A glutamate on a helix, near a patch of isoleucines and just ahead of a glutamine-bearing loop, marked the binding site on an archaeal NusA-like transcription termination signal-binding factor. The binder was a nanobody. All structures and binding outcomes were computational estimates, and none was measured.

Target sequence: MGKITFNADIIGLISLFETLTQAQVKDCVMREESLLFIVNENEIGKAVGKKGVNVRRLEDRLRKRIRVVEFNPDVSRFVRNLIMPYQAKSVIVEEGIITIIPDDHKSRGMLIGKNASILRFNESIVKRYFKDITEMKVV

Starting nanobody: EVQLVESGGGLVQAGESLRLSCAASGSTISGLLVGWYRQPPGKQREGVAAILRSGSIVYAESVKGRFAISKANAKNTVYLQMNSLRPEDTAVYYCKVTVGRRQYWGQGTQVTVSS

Predicted structure:
């Protein structure tokens, strides 16, 4: 048997994820060398598995880093899930603008990333599900 | 036990449409992950469209806006409407249903799109 390719498409990746974890997947987004799986509300435990076993199996199988984020229909709660493991003092949503107030200076830097790359990526994820959102900021 | 039978494939000209059907027996498809995959000549099987257990619908980027997946639970059937077909869509198309941890595939139906 030859080497297993990891060039699976998004639908194949979702199917594999659901088969292994039994969690209901909402979406899968590819970023460079990692995969972000967004799972339905209350599915995070199944998705990750006891002591993270399901994520580890998927990482071994796919040879990519796997992140799992729980969807929430409340955009503030979804943002808090999305920015984990970092936390925010508050997440304020006004007139389509999300403002994240970080816990500390280190968290602020990690939420923004080099050339705002982390902030822009997280903003793009939020916009996939919340069409009234136009901008995300970290202060 | 679970059986899937695809139909609706054939030879068409670029720009035309086809509708594929997948009739399931041995299990209801309601609430299950159902999808369409295709295997182009000389290539690996790739996902085309799926209705997730969540009800979310996902498409491969290459078919988004042209293909539409649907299902009729009362007929236990999954459909793939394929519009604006291109030669690159030429493949054997397979229906897939996941029941628990088991995956069931149909026999495939050939779709050939000529220029």
């Amino acid at each position: 048997m030859g080497k297993i390719t990891f060039n699976a498409d998004i639908i194949g990746l979702i199917s594999l994820f659901e088969t292994l974890t039994q969690a209901q997947v909402k979406d899968c987004v590819m970023r460079e060398e990692s995969l972000l799986f967004i799972v339905n509300e209350n599915e995070i435990g199944k998705a990750v598995g006891k002591k993270g076993v399901n994520v580890r199996r998927l990482e071994d199988r796919l040879r990519k880093r796997i992140r799992v984020v729980e969807f929430n229909p409340d955009v503030s709660r979804f943002v808090r899930n999305l920015i984990m493991p970092y936390q925010a003092k508050s997440v304020i949503v006004e007139e389509g603008i999300i403002t994240i107030i970080p816990d500390d200076h280190k968290s602020r830097g990690m939420l923004i990333g080099k050339n705002a790359s982390i902030l822009r990526f997280n903003e793009s994820i939020v916009k996939r599900y919340f069409k009234d959102i136009t901008e995300m900021k970290v202060v | 036990e679970v059986q899937l039978v695809e139909s609706g494939g054939g030879l068409v000209q670029a720009g035309e449409s086809l509708r594929l059907s997948c009739a399931a027996s041995g299990s209801t498809i309601s609430g299950l992950l159902v999808g369409w995959y295709r295997q182009p000549p000389g290539k690996q099987r790739e996902g085309v469209a799926a209705i997730l257990r969540s009800g979310s619908i996902v498409y491969a980027e290459s078919v988004k806006g042209r293909f539409a997946i649907s299902k009729a639970n009362a007929k236990n059937t999954v459909y793939l409407q394929m519009n604006s077909l291109r030669p690159e869509d030429t493949a054997v198309y397979y229906c897939k249903v996941t029941v628990g941890r088991r995956q069931y595939w149909g026999q495939g139906t050939q779709v050939t799109v000529s220029s």

Residues were numbered sequentially along each chain, without an antibody numbering scheme. At the start, the nanobody's framework and CDR2 covered target I11 and I14, CDR2 followed the target's Q22–V25 loop, and CDR3 met target S15 and T19. Each mutant was made from and compared with the reference, the best design up to that point.

## Mutant 1: L52I

In silico, L52I sharply lowered affinity. L52 in CDR2 had packed against target I14 and V25, whereas the mutant could not be placed reliably on the target. Isoleucine is equally hydrophobic but branches nearer the backbone, so shape probably mattered here.

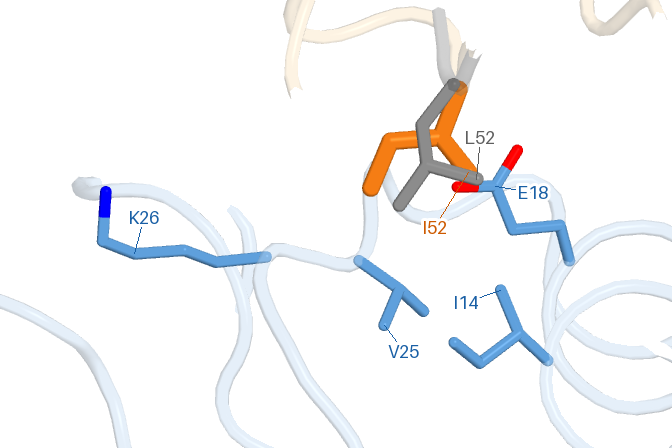
L52I overlaid on the earlier pose near target I14, E18, V25 and K26, with the old side chain gray, the new one orange and target residues blue. In every panel, a dashed line is a polar contact in that particular model; a bond that most other predictions lack is treated as absent in the text.

## Mutant 2: Y59F

Against the reference, Y59F was predicted to be about equivalent. Both rings at this CDR2 position only grazed target I11, suggesting that the hydroxyl contributed little. The swap was not kept.

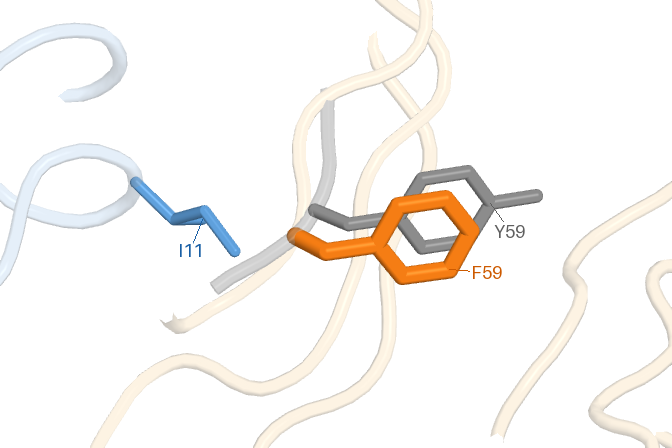
Y59F beside target I11.

## Mutant 3: R53K

In terms of predicted binding, R53K was a step backward. R53 in CDR2 had formed a salt bridge with target E18, hydrogen-bonded to the Q22 backbone and rested on Q24. Lysine merely lay against E18 and Q24. Positive charge was apparently insufficient without arginine's reach and broad hydrogen-bonding group.

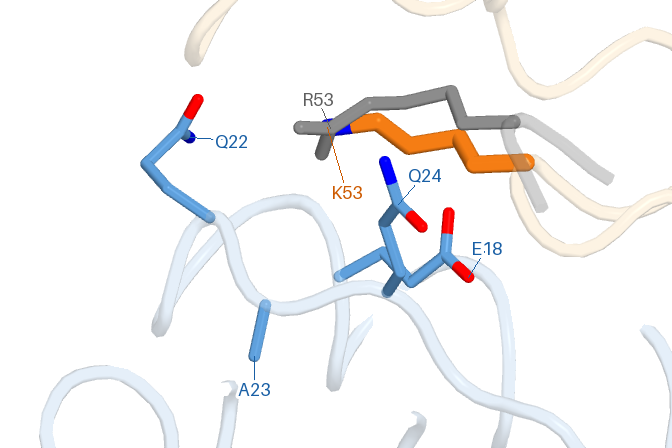
R53K with target E18, Q22, A23 and Q24.

## Mutant 4: L33Y

Following L33Y, the nanobody was expected to bind more tightly, and this mutant became the reference. L33 in CDR1 had packed on target S15, while tyrosine only brushed I11 and I14. The pose shifted: binder L52 reached target D27, and R53 gained contacts with K26 and the V25 backbone. Binder S54 and K96 lost their hydrogen bonds to target V25 and S15, respectively. Tyrosine's own contacts did not explain the gain.

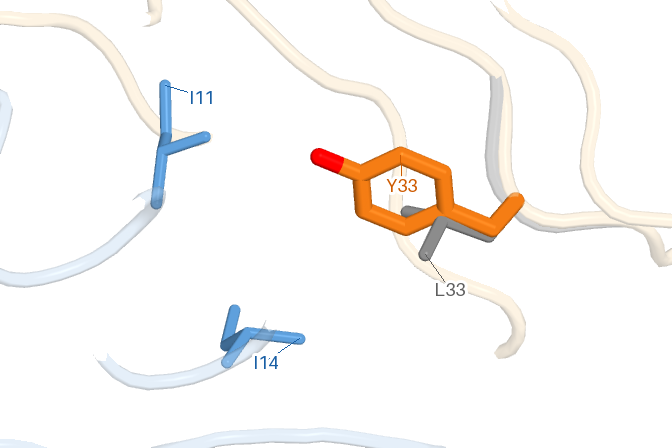
L33Y near target I11 and I14, with the old binder overlaid on the new pose.

## Mutant 5: Q103E

Modelling indicated that Q103E reduced affinity. Q103 in CDR3 had no stable contact in the reference, and glutamate scarcely reached target S15 and T19. The pose moved, restoring the bond from binder S54 to the target V25 backbone but breaking the salt bridge from R53 to target E18. Added negative charge may have been unwelcome near this acidic helix.

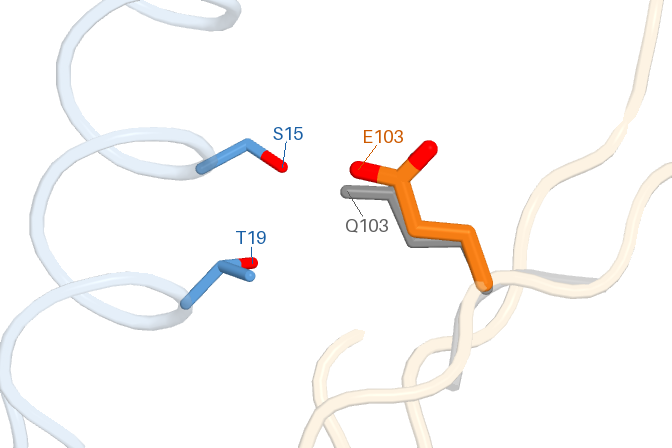
Q103E near target S15 and T19, with the old binder overlaid on the new pose.

## Mutant 6: Y33M

Y33M and the reference were roughly equal in computed binding. Methionine traded tyrosine's faint contacts with target I11 and I14 for packing on S15. The pose shifted back toward the starting contacts, with binder L52 and S54 again engaging target V25. An aromatic ring thus seemed unnecessary, though Y33 stayed in the reference.

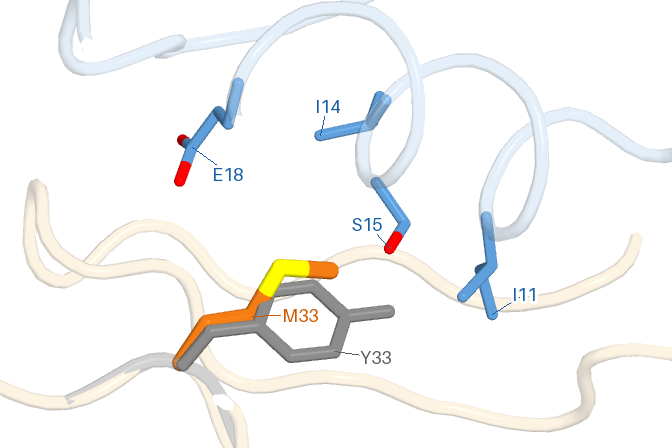
Y33M with target I11, I14, S15 and E18, the old binder overlaid on the new pose.

## Mutant 7: Y33T

For predicted binding, Y33T was an improvement, and it became the reference. Where tyrosine had skimmed target I11 and I14, threonine hydrogen-bonded to E18. In the shifted pose, binder R53 gave up its salt bridge with E18 and bonded to the target Q22 backbone, S54 packed on target Q24, and the G47 backbone bonded to target D9. A short hydroxyl side chain plausibly suited the carboxylate, although the rearrangement may also have contributed.

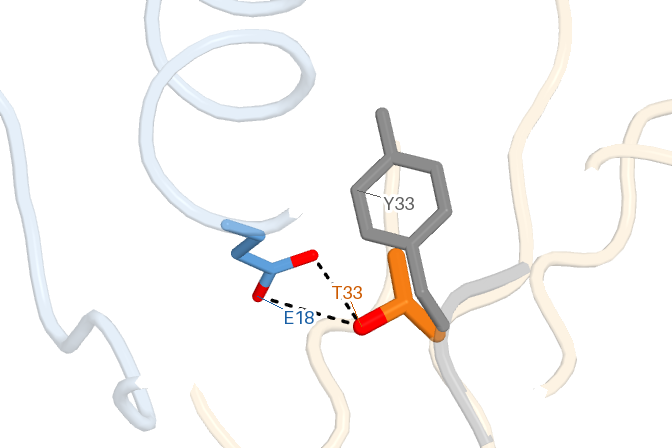
Y33T beside target E18, with the old binder overlaid on the new pose.

## Mutant 8: R53H

After R53H, the nanobody was predicted to bind far less tightly. Histidine kept the packing on target Q24 and hydrogen-bonded to it, but lost arginine's bond to the Q22 backbone. Binder S54 also stopped packing on Q24, and a new contact between binder V58 and target I10 did not compensate. As with lysine, a shorter side chain seemed unable to span this loop.

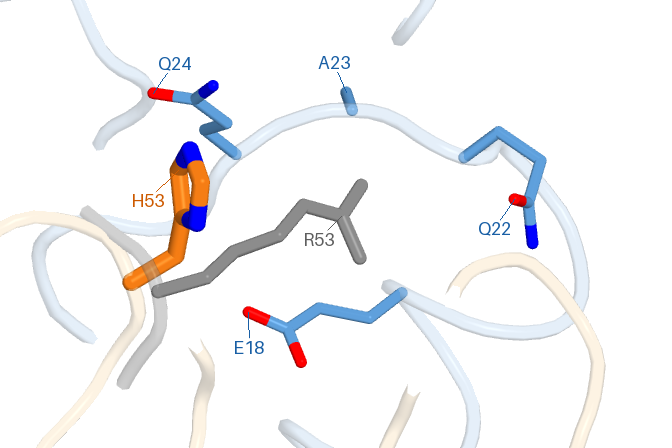
R53H with target E18, Q22, A23 and Q24.

## Mutant 9: R101F

In silico, R101F weakened affinity. R101 in CDR3 had packed on target Q22 and hydrogen-bonded to the T19 backbone near the end of the helix. Phenylalanine preserved the packing but had no side-chain donor, which probably accounted for the loss.

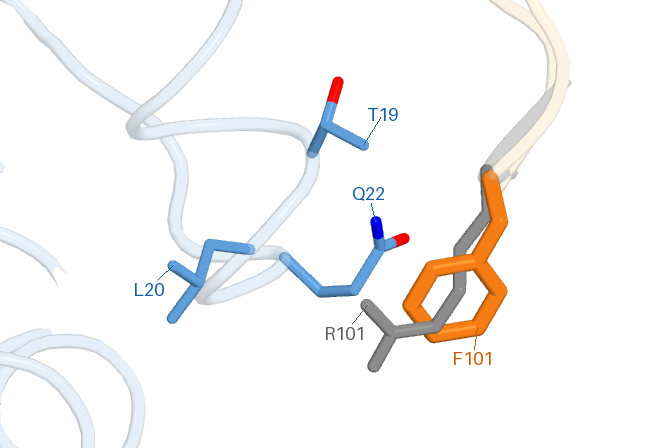
R101F with target T19, L20 and Q22.

## Mutant 10: S56I

Relative to the reference, S56I was computed to be much weaker. S56 in CDR2 had sat against K26, on a target strand, and hydrogen-bonded to its backbone. The mutant yielded no trustworthy pose. A branched hydrocarbon likely fitted poorly where a small hydroxyl had approached the main chain.

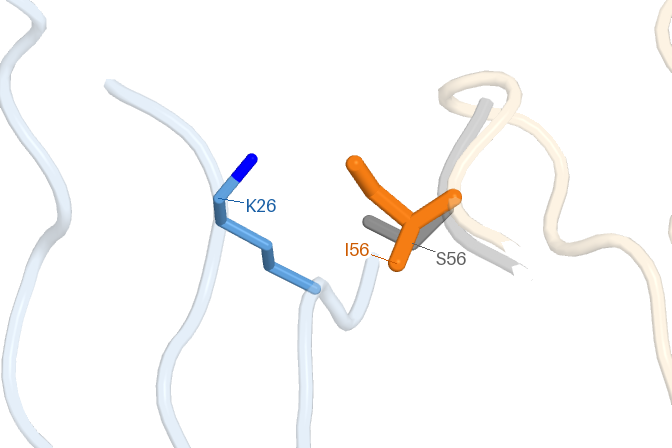
S56I overlaid on the earlier pose beside target K26.

## Mutant 11: G100E

G100E was neither a clear gain nor a clear loss in predicted binding, and it was not retained. Glycine and glutamate alike made only marginal contact with target Q22, consistent with a peripheral CDR3 position. Elsewhere, binder K64 came near the like-charged target R128 without evident cost.

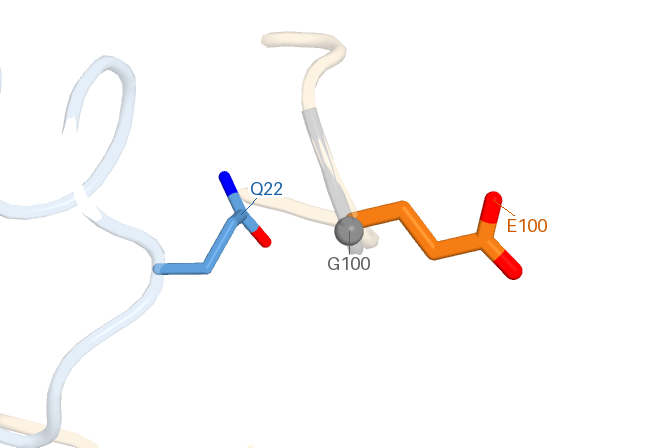
G100E beside target Q22.

## Mutant 12: L32V

With L32V, the nanobody was expected to bind about as tightly as the reference, which remained unchanged. Neither side chain at this CDR1 position contacted the target consistently, so shortening it presumably mattered little.

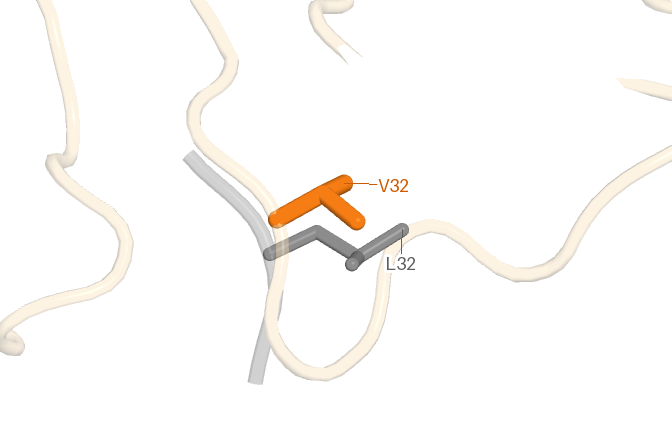
L32V, with no target residue close enough to be drawn.

## Mutant 13: S54H

In the model, S54H greatly lowered affinity. S54 in CDR2 had packed on target Q24 and hydrogen-bonded to the V25 backbone. Histidine packed against and bonded to target Q24 and N40, but the V25 bond vanished, as did the bond from binder S56 to the target K26 backbone. The ring may have held CDR2 away from the target's main chain.

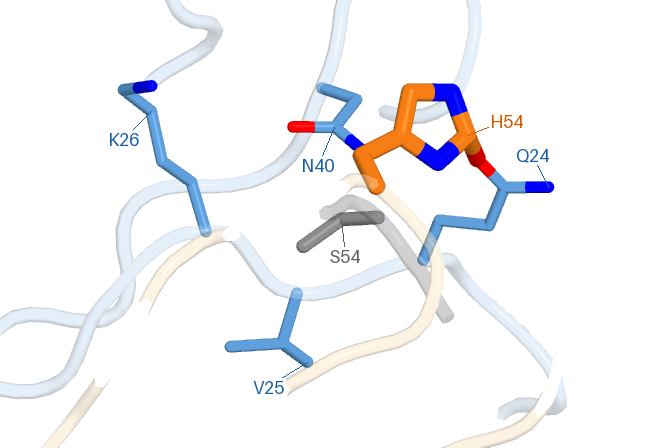
S54H with target Q24, V25, K26 and N40.

## Mutant 14: S54F

Compared with the reference, S54F was predicted to be far weaker. Serine's fit against target Q24 and V25 gave way to a complex too uncertain for contacts to be assigned. The result was consistent with there being too little room for a ring.

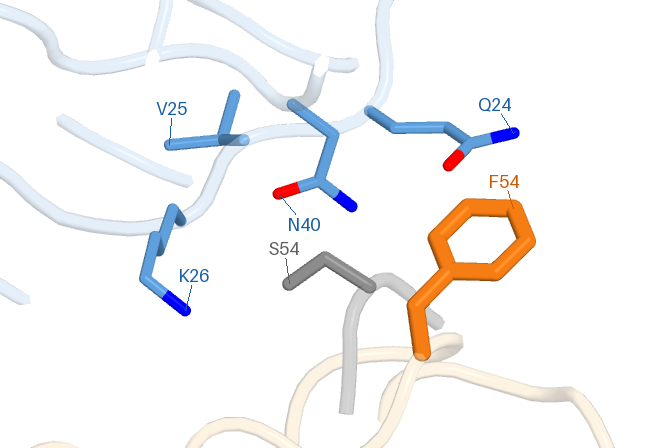
S54F with target Q24, V25, K26 and N40.

## Mutant 15: S54I

In terms of computed binding, S54I was a setback. Isoleucine packed on target Q24, K26 and N40 but could not replace serine's hydrogen bond to the V25 backbone. It cost less than either ring, yet all the replacements pointed to a preference for a small, polar side chain.

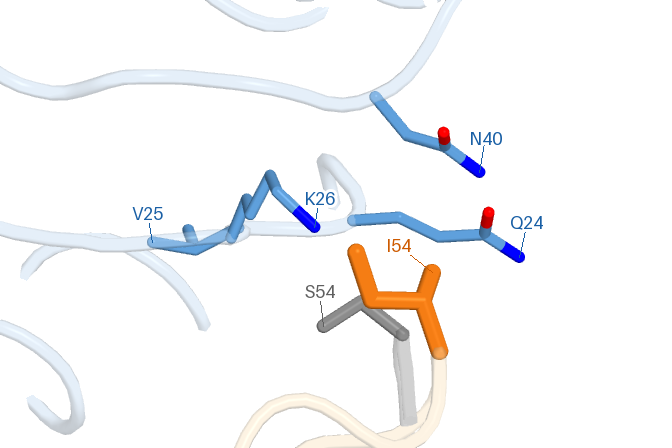
S54I with target Q24, V25, K26 and N40.

## Mutant 16: R101L

Following R101L, the nanobody was expected to bind less tightly. Leucine lost arginine's bond to the target T19 backbone and made only glancing contact with T19 and Q22. Together with phenylalanine, it suggested that hydrophobic surface could not substitute for a long hydrogen-bond donor.

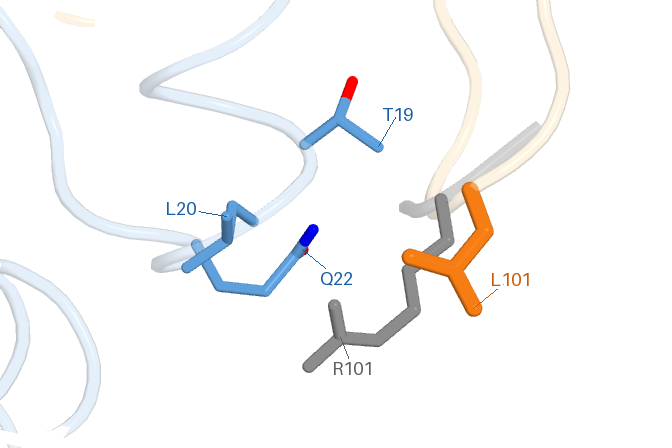
R101L with target T19, L20 and Q22.

## The best design and the target's preferences

The best design was mutant 7, which differed from the start only by L33T, reached by way of tyrosine. Its interface was modelled with confidence, and its predicted binding was far stronger than that of the starting nanobody.

Final nanobody: EVQLVESGGGLVQAGESLRLSCAASGSTISGLTVGWYRQPPGKQREGVAAILRSGSIVYAESVKGRFAISKANAKNTVYLQMNSLRPEDTAVYYCKVTVGRRQYWGQGTQVTVSS

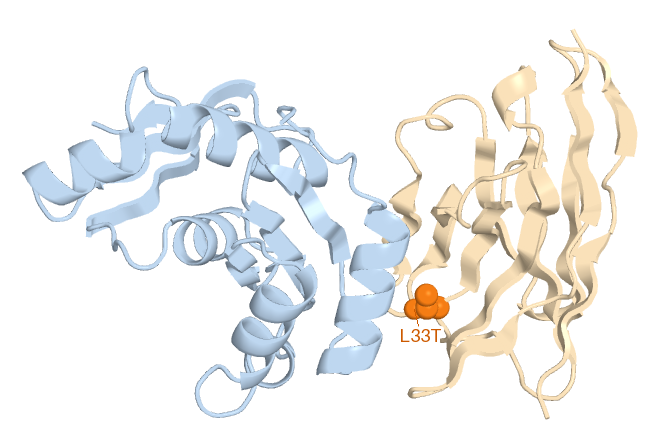
The whole final complex, with the target pale blue, the nanobody pale orange and the side chain changed by L33T shown as orange spheres.

The predictions favored a hydrophobic contact bordered by well-placed hydrogen bonds. Binder Y37, L52 and V58 covered the patch formed by target I11, I14 and V25, with leucine strongly preferred over isoleucine at 52. Threonine was the best residue tried at binder position 33, where its hydroxyl met target E18. Binder G47 bonded to target D9, K96 to S15, and Q103 to S15 and T19, although G47 and K96 were never varied.

The target's exposed backbone appeared to call for specific donors: long arginines at binder positions 53 and 101 for target Q22 and T19, and small serines at 54 and 56 for target V25 and K26. The predictions argued against bulk at 54 or 56, shorter side chains at 53, hydrophobic ones at 101 and glutamate at 103. Binder positions 32, 59 and 100 tolerated the swaps tried but offered no clear gain.